Researcher: The target is a bacterial protein with a thiamine-binding protein domain, and the sequence here may cover only that domain. The site spans a face of its beta sheet, nearby loops and part of a helix.

Target sequence: MSAMAFVSITPLGDGESVSCYVSRAVKVIKESGLEWQLTPMGTIIEGDRLEDVLAVINKASEILEECNRLSISIKIDYRRDRAGGLDKKVKSVLEKL

Starting minibinder: SNGSLSGYSEEELAEFMMENFAELMEQFAELAEEGALDKETAKFYKEQFEEFAETQDNPEFKKQAKKMAKEFDKFLKAKGLS

A model of the two together, with the target as the first chain:
């Protein structure tokens, strides 16, 4: 299985600067053990399971708890060419995260 | 960073980025109309586009990255955020 996500997290609330918030979110992604590629308006993340990609995205947003408003855009290309028991659990994950 | 996505070619990644860029520009237009996108945030993303364009080694990808940066600059000017 391969899950590739384009994730854009844009802080919109008062608080720390946008660059500070974004660097903290990017640090979570870099330390996740998943493959990643930075882009100007977001980060591409690839993992074996959709669950792993979604968990990293959730953690990246959670560490920005002091920011009152986050605009989050997620697009996922999910390829299920591999066998795996976890596939059945992941099929219920909503694509609108 | 220079992470490599092992399941995808550079061309596939560029296309994925371009598709998401177009969608994000619509989202940013709505945020700008709402007054939620300020000049500090706009400056941050402008700098990200410029840095990204400078770091591309492949001439075709560098050309595309510069095109994206120019389109983003036009957007900022149109919204009074430059």
């Amino acid at each position: 299985m391969s899950a590739m996500a384009f994730v854009s997290i844009t802080p919109l609330g008062d608080g720390e600067s946008v660059s500070c918030y974004v660097s903290r979110a990017v640090k979570v992604i870099k330390e996740s053990g998943l493959e990643w590629q930075l882009t100007p308006m977001g980060t591409i993340i690839e993992g074996d399971r959709l669950e792993d990609v979604l968990a990293v995205i959730n953690k990246a947003s959670e560490i920005l708890e002091e920011c009152n408003r986050l605009s989050i855009s997620i697009k996922i290309d999910y390829r299920r060419d591999r066998a795996g028991g976890l596939d059945k659990k992941v099929k219920s994950v909503l694509e609108k995260l | 960073s220079n992470g490599s996505l092992s399941g995808y070619s550079e061309e596939e990644l560029a296309e994925f980025m371009m598709e998401n860029f177009a969608e994000l520009m619509e989202q940013f237009a709505e945020l700008a109309e709402e007054g939620a996108l300020d000049k500090e945030t706009a400056k941050f993303y402008k700098e990200q586009f410029e840095e990204f364009a400078e770091t591309q080694d492949n001439p075709e990808f560098k050309k595309q990255a510069k095109k994206m940066a120019k389109e983003f600059d036009k957007f900022l000017k149109a919204k009074g955020l430059s």

How do the two meet?

Modeller: The 82-residue binder uses its opening loop and first two helices. Helix 1 lies across the target's sheet, while helix 2 reaches the target's helix around Val18 and its loop at Pro40 and Met41. All structures and shifts in binding here come from computation, not measurement. Each design makes swaps in the best binder so far, the parent, and is compared with it.

Researcher: What happens with asparagine 20 to glycine and leucine 24 to alanine, both in helix 1?

Modeller: The pair is predicted to be deleterious. Asn20 rests against the target's Phe6 and Lys75, and Leu24 against its Phe6 and Ser8. The small replacements only graze the sheet. Lost packing is a plausible cause, though this design cannot separate the two swaps.

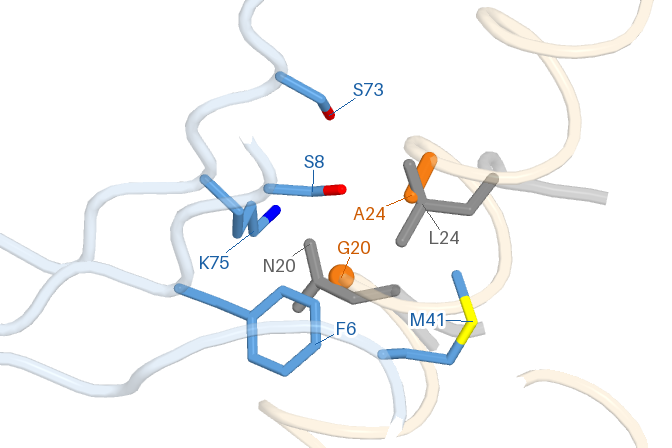
Asparagine 20 to glycine and leucine 24 to alanine near target Phe6, Ser8 and Lys75, with old side chains gray, new ones orange and target residues blue. Throughout, dashed lines are the polar contacts of just the one model drawn; a bond that most other predictions lack is treated as absent in the text.

Researcher: And tyrosine 45 to histidine, in helix 2?

Modeller: That is predicted to be neutral, so the parent stays. Histidine, another polar ring, keeps both the packing and the hydrogen bond that tyrosine makes with the target's Thr10.

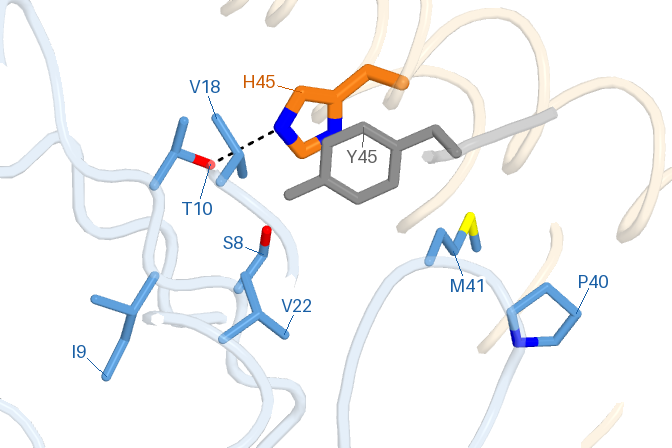
Tyrosine 45 to histidine, with target Thr10, Val18 and Met41.

Researcher: What about asparagine 20 to aspartate?

Modeller: By the model, this design is less likely to bind. Aspartate still touches the target's Phe6 and Lys75, but the binder's Leu24 loses Phe6. The shape hardly changes, so the cost may lie in placing a charge against an aromatic ring, even with lysine nearby.

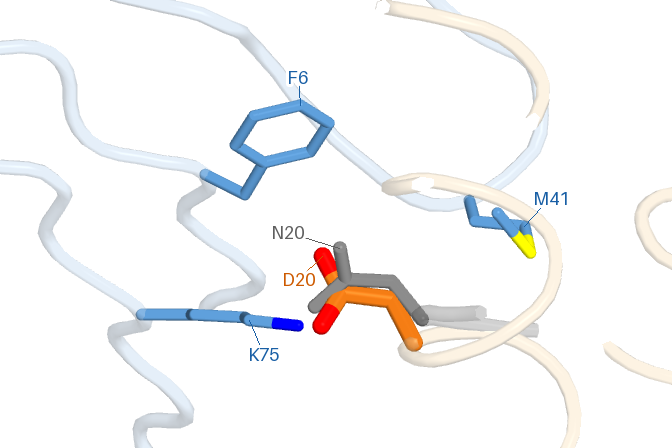
Asparagine 20 to aspartate beside target Phe6 and Lys75.

Researcher: Further along helix 1, how does leucine 31 to aspartate fare?

Modeller: It is predicted to be deleterious. Leucine makes a hydrophobic contact with Leu12 in a target loop, which the short, charged aspartate scarcely reaches. The binder's Phe44 also loses the target's Val22. Both losses may contribute.

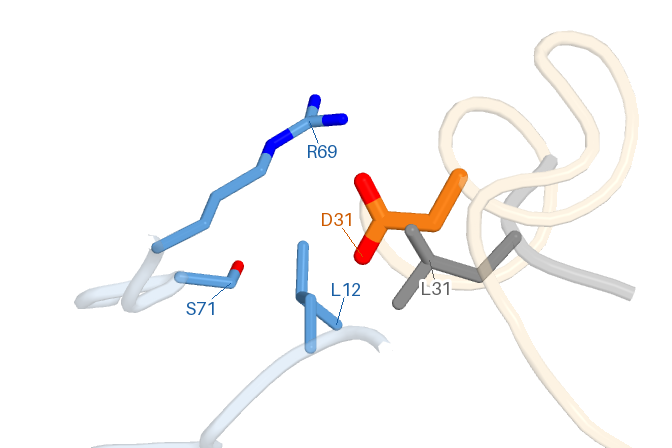
Leucine 31 to aspartate near target Leu12 and Ser71.

Researcher: Does phenylalanine 49 to arginine, in helix 2, matter?

Modeller: The model finds it about as likely to bind, and it is not kept. The ring lies against the target's Met41, whereas arginine leans on neighbouring Pro40. New contacts elsewhere, including a hydrogen bond from binder Tyr8 to target Ser2, may offset the loss.

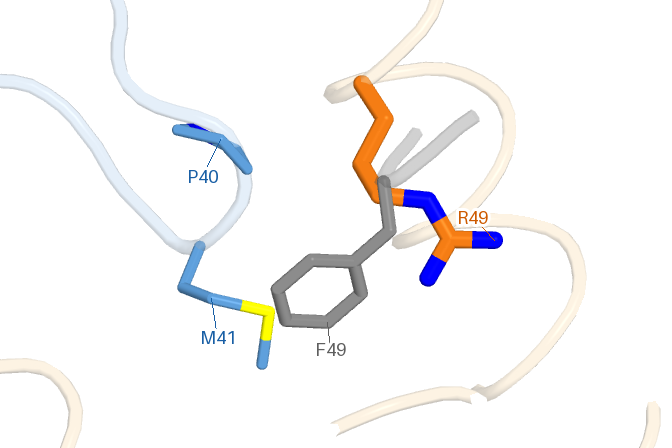
Phenylalanine 49 to arginine at target Pro40 and Met41.

Researcher: What of leucine 31 to lysine with phenylalanine 52 to serine?

Modeller: Together they make binding less likely, by the model. Lys31 still meets the target's Leu12, and Ser52 in helix 2 still meets its Pro40, but the hydrogen bond from binder Gln27 to target Ser71 disappears. Polar replacements probably suit these nonpolar partners less well, though neither swap can be singled out.

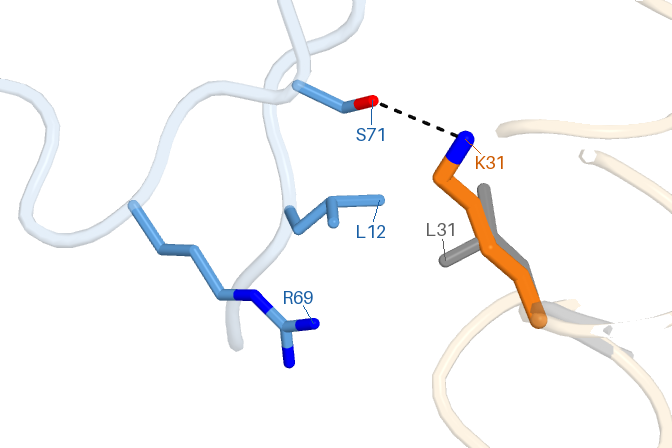
Leucine 31 to lysine, with target Leu12, Arg69 and Ser71.

Researcher: And leucine 24 to histidine?

Modeller: The swap is predicted to be deleterious. Histidine keeps contact with the target's Ser8 and adds a hydrogen bond to it, but gives up Phe6. The new bond apparently does not repay the lost hydrophobic contact.

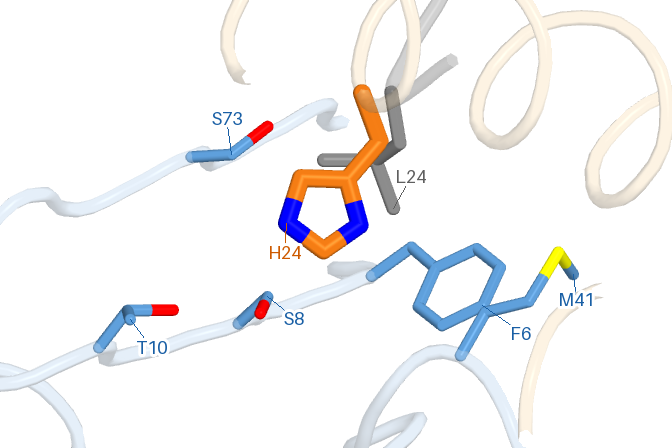
Leucine 24 to histidine among target Phe6, Ser8 and Met41.

Researcher: What about tyrosine 45 to leucine with threonine 55 to serine, both in helix 2?

Modeller: This design is more likely to bind, by the model, and becomes the parent. Leu45 loses the hydrogen bond to the target's Thr10 and only brushes that residue. Ser55 grazes target Pro40, where threonine has no steady contact. Meanwhile, binder Gln48 gains a hydrogen bond to the backbone of target Pro40 and a contact with Met41. Smaller side chains may let the helix settle against that loop, but the credit belongs to the pair.

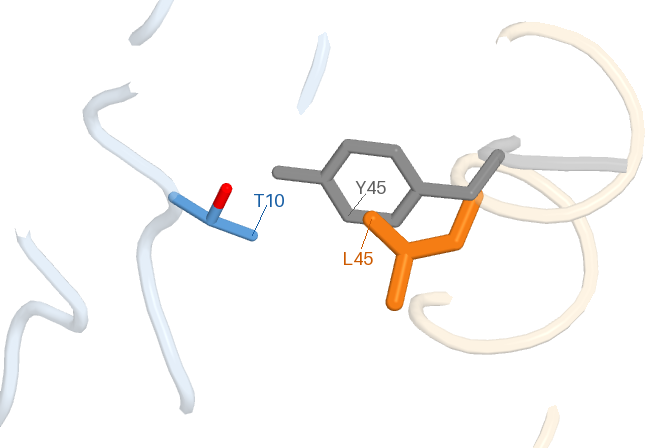
Tyrosine 45 to leucine near target Thr10, with the old binder laid onto the new pose.

Researcher: On this parent, what do asparagine 20 to glycine and leucine 24 to alanine do?

Modeller: They are again predicted to be deleterious. Leu24 here touches the target's Met41 as well as Phe6 and Ser8, and alanine keeps little of that. Gly20 hardly reaches target Phe6 or Lys75. Added contacts, such as binder Phe16 with target Asp77, seem not to compensate.

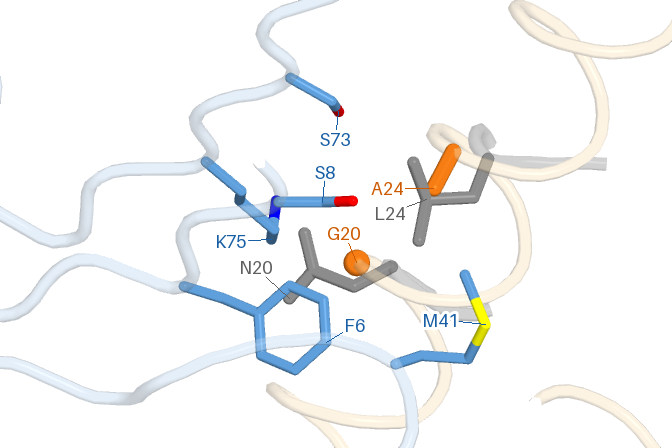
Asparagine 20 to glycine and leucine 24 to alanine, with target Phe6, Met41 and Lys75.

Researcher: How about phenylalanine 44 to glutamate, in helix 2?

Modeller: By the model, it is far less likely to bind. Phenylalanine covers Val18, Ser19 and Val22 on the target's helix, a largely nonpolar patch that would probably suit a carboxylate poorly. The variant cannot be placed reliably on the target, so its contacts are unknown.

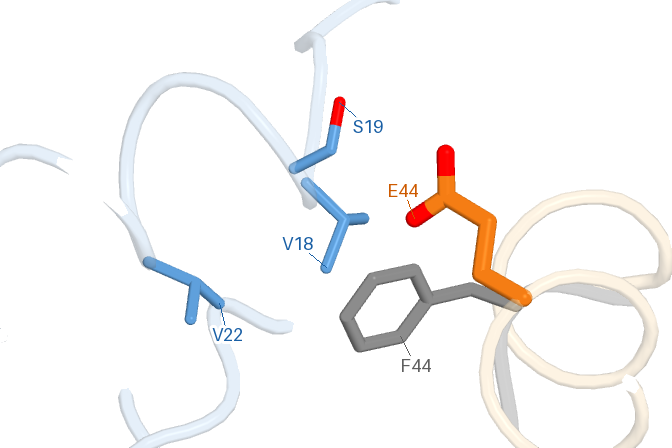
Phenylalanine 44 to glutamate near target Val18, Ser19 and Val22, with the variant laid onto the parent's pose.

Researcher: And leucine 13 to histidine, early in helix 1?

Modeller: It is predicted to be neutral and is left behind. The side chain trades the target's Met4 for its Ile44. Elsewhere, binder Glu12 loses a salt bridge to target Arg79, while binder Phe28 gains target Ser71. The changes may roughly cancel.

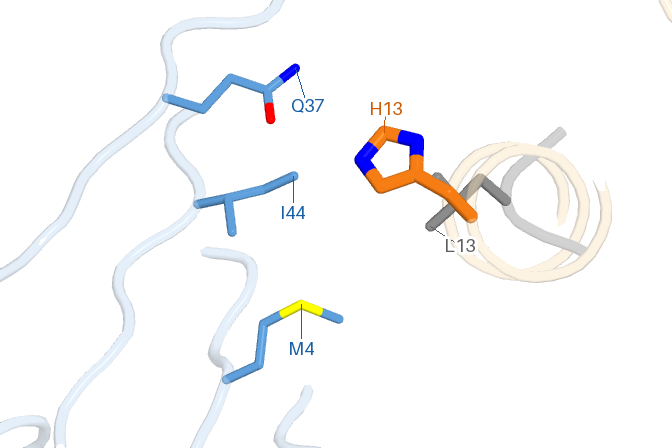
Leucine 13 to histidine, with target Met4 and Ile44.

Researcher: What does leucine 24 to alanine do alone?

Modeller: It is predicted to be strongly deleterious. Leucine's contacts with the target's Phe6, Ser8 and Met41 all go, and binder Gln48 loses Met41 too. A methyl group seems too short to bridge the sheet and loop. The contacts do not clearly explain why the penalty is milder with glycine at binder position 20.

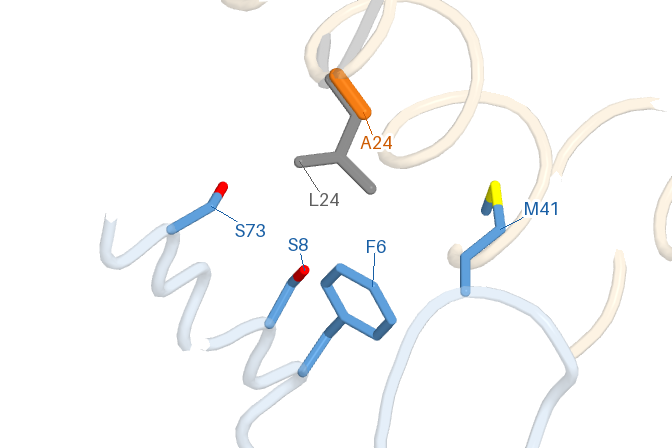
Leucine 24 to alanine facing target Phe6, Ser8 and Met41.

Researcher: What about asparagine 20 to histidine with leucine 24 to glutamine?

Modeller: That design is less likely to bind, by the model. Both new side chains hydrogen-bond to the target's Ser8, and His20 extends to its Ser73 and Ile74, but position 24 loses Phe6. Polar groups must shed water to enter an interface, and that cost may outweigh what this pair adds.

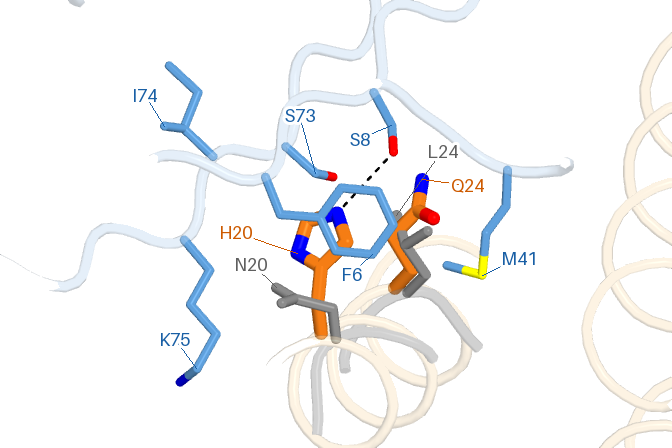
Asparagine 20 to histidine and leucine 24 to glutamine, with target Phe6, Ser8 and Ser73.

Researcher: And leucine 5 to arginine, in the opening loop, with phenylalanine 52 to glutamine?

Modeller: The combination is predicted to be severely deleterious. Leu5 lies against the target's Glu35 and Ile44, and Phe52 against its Pro40 and Met41. Their replacements make only glancing contact, the binder shifts, and its hydrogen bonds to target Glu46 and Pro40 are lost. Removing two hydrophobic supports may unseat it, though each swap's share is unknown.

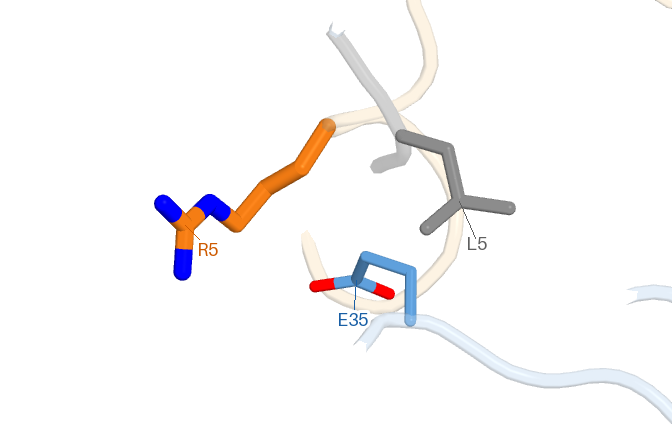
Leucine 5 to arginine near target Glu35, with the old binder laid onto the new pose.

Researcher: How does asparagine 20 to alanine fare?

Modeller: It is predicted to be beneficial and is carried forward. Alanine keeps the target's Phe6 and lets go of Lys75. Binder Leu13, Phe16 and Phe28 gain contacts with target Ile44, Asp77 and Ser71, respectively. A small, nonpolar, helix-favoring residue may seat helix 1 better, which also fits the poor result with aspartate.

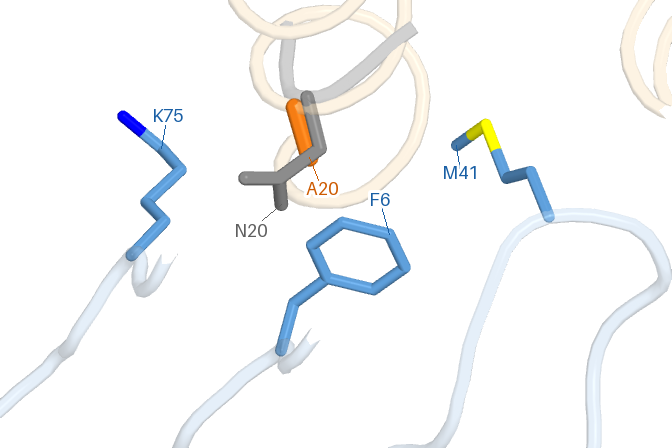
Asparagine 20 to alanine beside target Phe6 and Lys75.

Researcher: What of phenylalanine 44 to tyrosine with glutamine 48 to asparagine?

Modeller: By the model, binding becomes more likely, and both swaps join the parent. Tyr44 keeps a ring on the target's Val18 and Ser19 but loses Val22. Asn48 keeps the hydrogen bond to the backbone of target Pro40 but loses Met41. The gains are distant, with binder Leu5 meeting target Glu46 and binder Tyr8 hydrogen-bonding to target Asp77. Local contacts do not explain the pair's benefit.

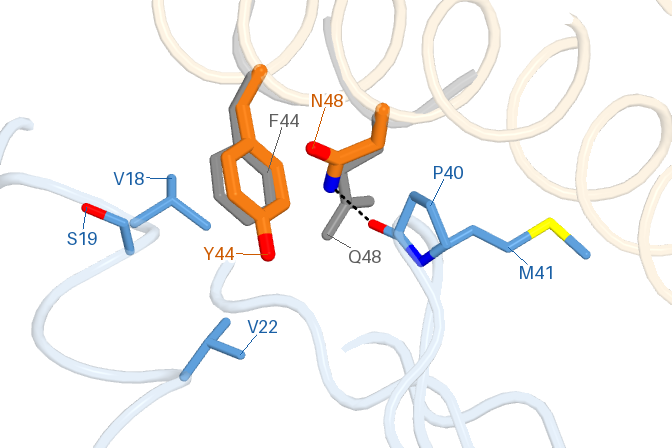
Phenylalanine 44 to tyrosine and glutamine 48 to asparagine, with target Val18, Ser19 and Pro40.

Researcher: And glycine 7 to tryptophan, in the opening loop?

Modeller: The prediction is neutral, so glycine stays. Where glycine just skims the target's Arg79, tryptophan bonds to it through the backbone and touches target Ser2 and Glu46. Binder Leu5 loses target Met4, perhaps cancelling the gain.

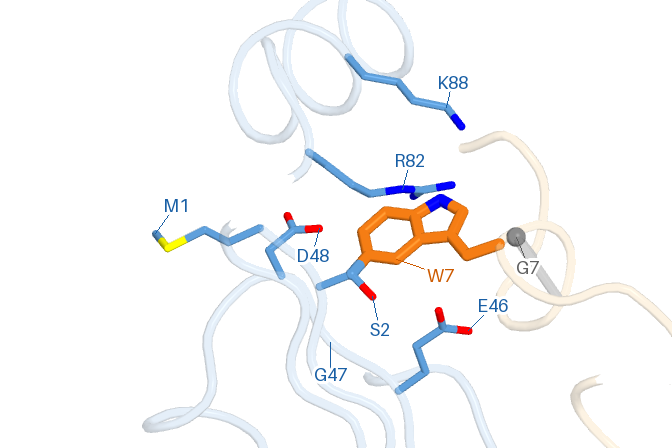
Glycine 7 to tryptophan near target Ser2 and Glu46.

Researcher: In the same loop, what about asparagine 2 to isoleucine with glycine 3 to lysine?

Modeller: This design is about as likely to bind as the parent, by the model, and is not kept. The original residues hardly engage the target. Ile2 reaches its Gln37, Thr39 and Ile44, and Lys3 makes a backbone hydrogen bond to Gln37. However, binder Leu5 loses Ile44, so the loop may simply exchange one hold for another.

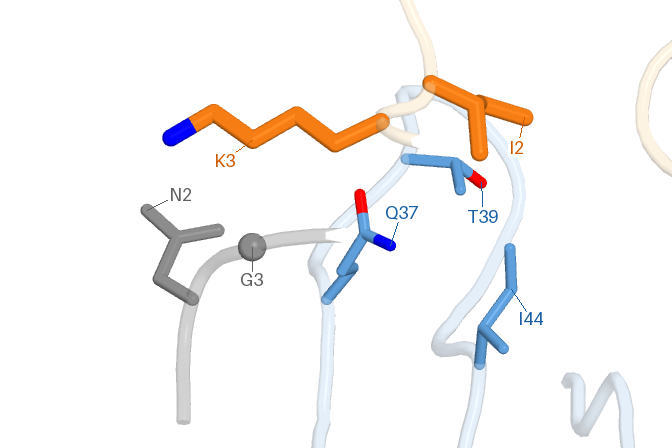
Asparagine 2 to isoleucine and glycine 3 to lysine near target Gln37, Thr39 and Ile44, with the old binder laid onto the new pose.

Researcher: What happens with glutamate 40 to glycine and glutamate 51 to histidine, in helix 2?

Modeller: They are predicted to be neutral, and the parent stands. Position 40 only brushes the target's Gly15 and Glu16 either way, and position 51 keeps its contact with target Pro40. Neither glutamate forms a salt bridge with the target, which may be why they can be spared.

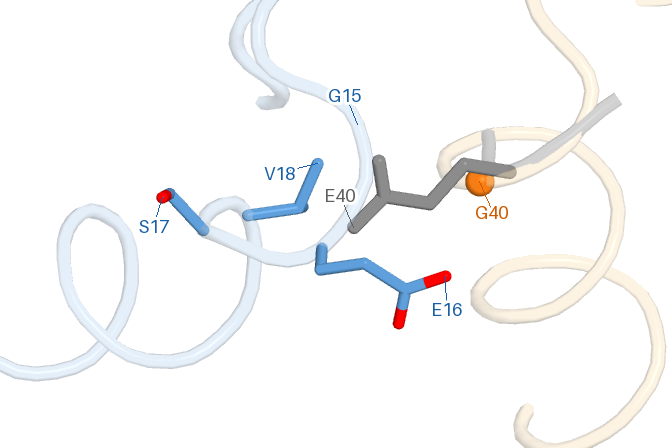
Glutamate 40 to glycine beside target Gly15 and Glu16.

Researcher: Which design is best overall?

Modeller: It carries asparagine 20 to alanine, phenylalanine 44 to tyrosine, tyrosine 45 to leucine, glutamine 48 to asparagine and threonine 55 to serine. By the model, it is far more likely to bind than the starting design, and its interface is predicted with confidence.

Final sequence: SNGSLSGYSEEELAEFMMEAFAELMEQFAELAEEGALDKETAKYLKENFEEFAESQDNPEFKKQAKKMAKEFDKFLKAKGLS

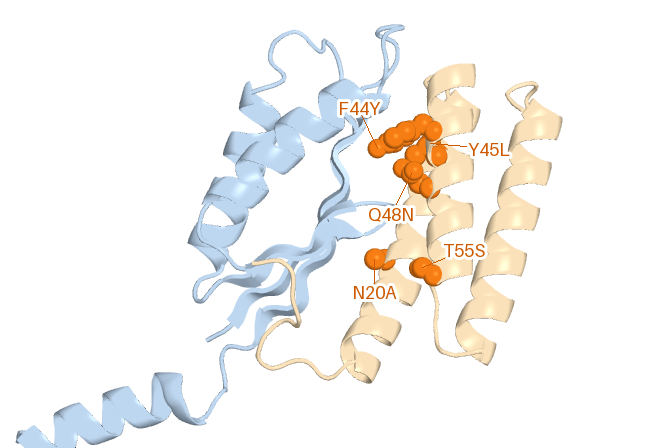
The final complex, with the target pale blue, the binder pale orange and side chains that differ from the start as orange spheres.

Researcher: So what does this target want from a binder?

Modeller: The predictions favor nonpolar cover over the target's Phe6 and Met41, with a small alanine at binder position 20 and a full-sized leucine at 24. They also favor leucine at 31 against target Leu12, and an aromatic ring at 44 against the target's helix. Binder Leu5 and Phe52 look worth keeping, as do Leu45, Ser55 and an amide at 48 bonded to the backbone of target Pro40, though that evidence comes from paired swaps.

Binder Phe16, Met17, Phe21 and Phe28 complete the modelled hydrophobic face, and Glu12, Glu19, Glu23 and Glu34 form salt bridges with the target's Arg79, Lys75 and Arg69, but no swap tests them.

The predictions argue against negative charge at binder positions 20, 31 and 44, and against making position 24 small or polar, even for a new hydrogen bond. Extra contacts from the opening loop bring no predicted gain in these designs, so preserving the hydrophobic fit comes first.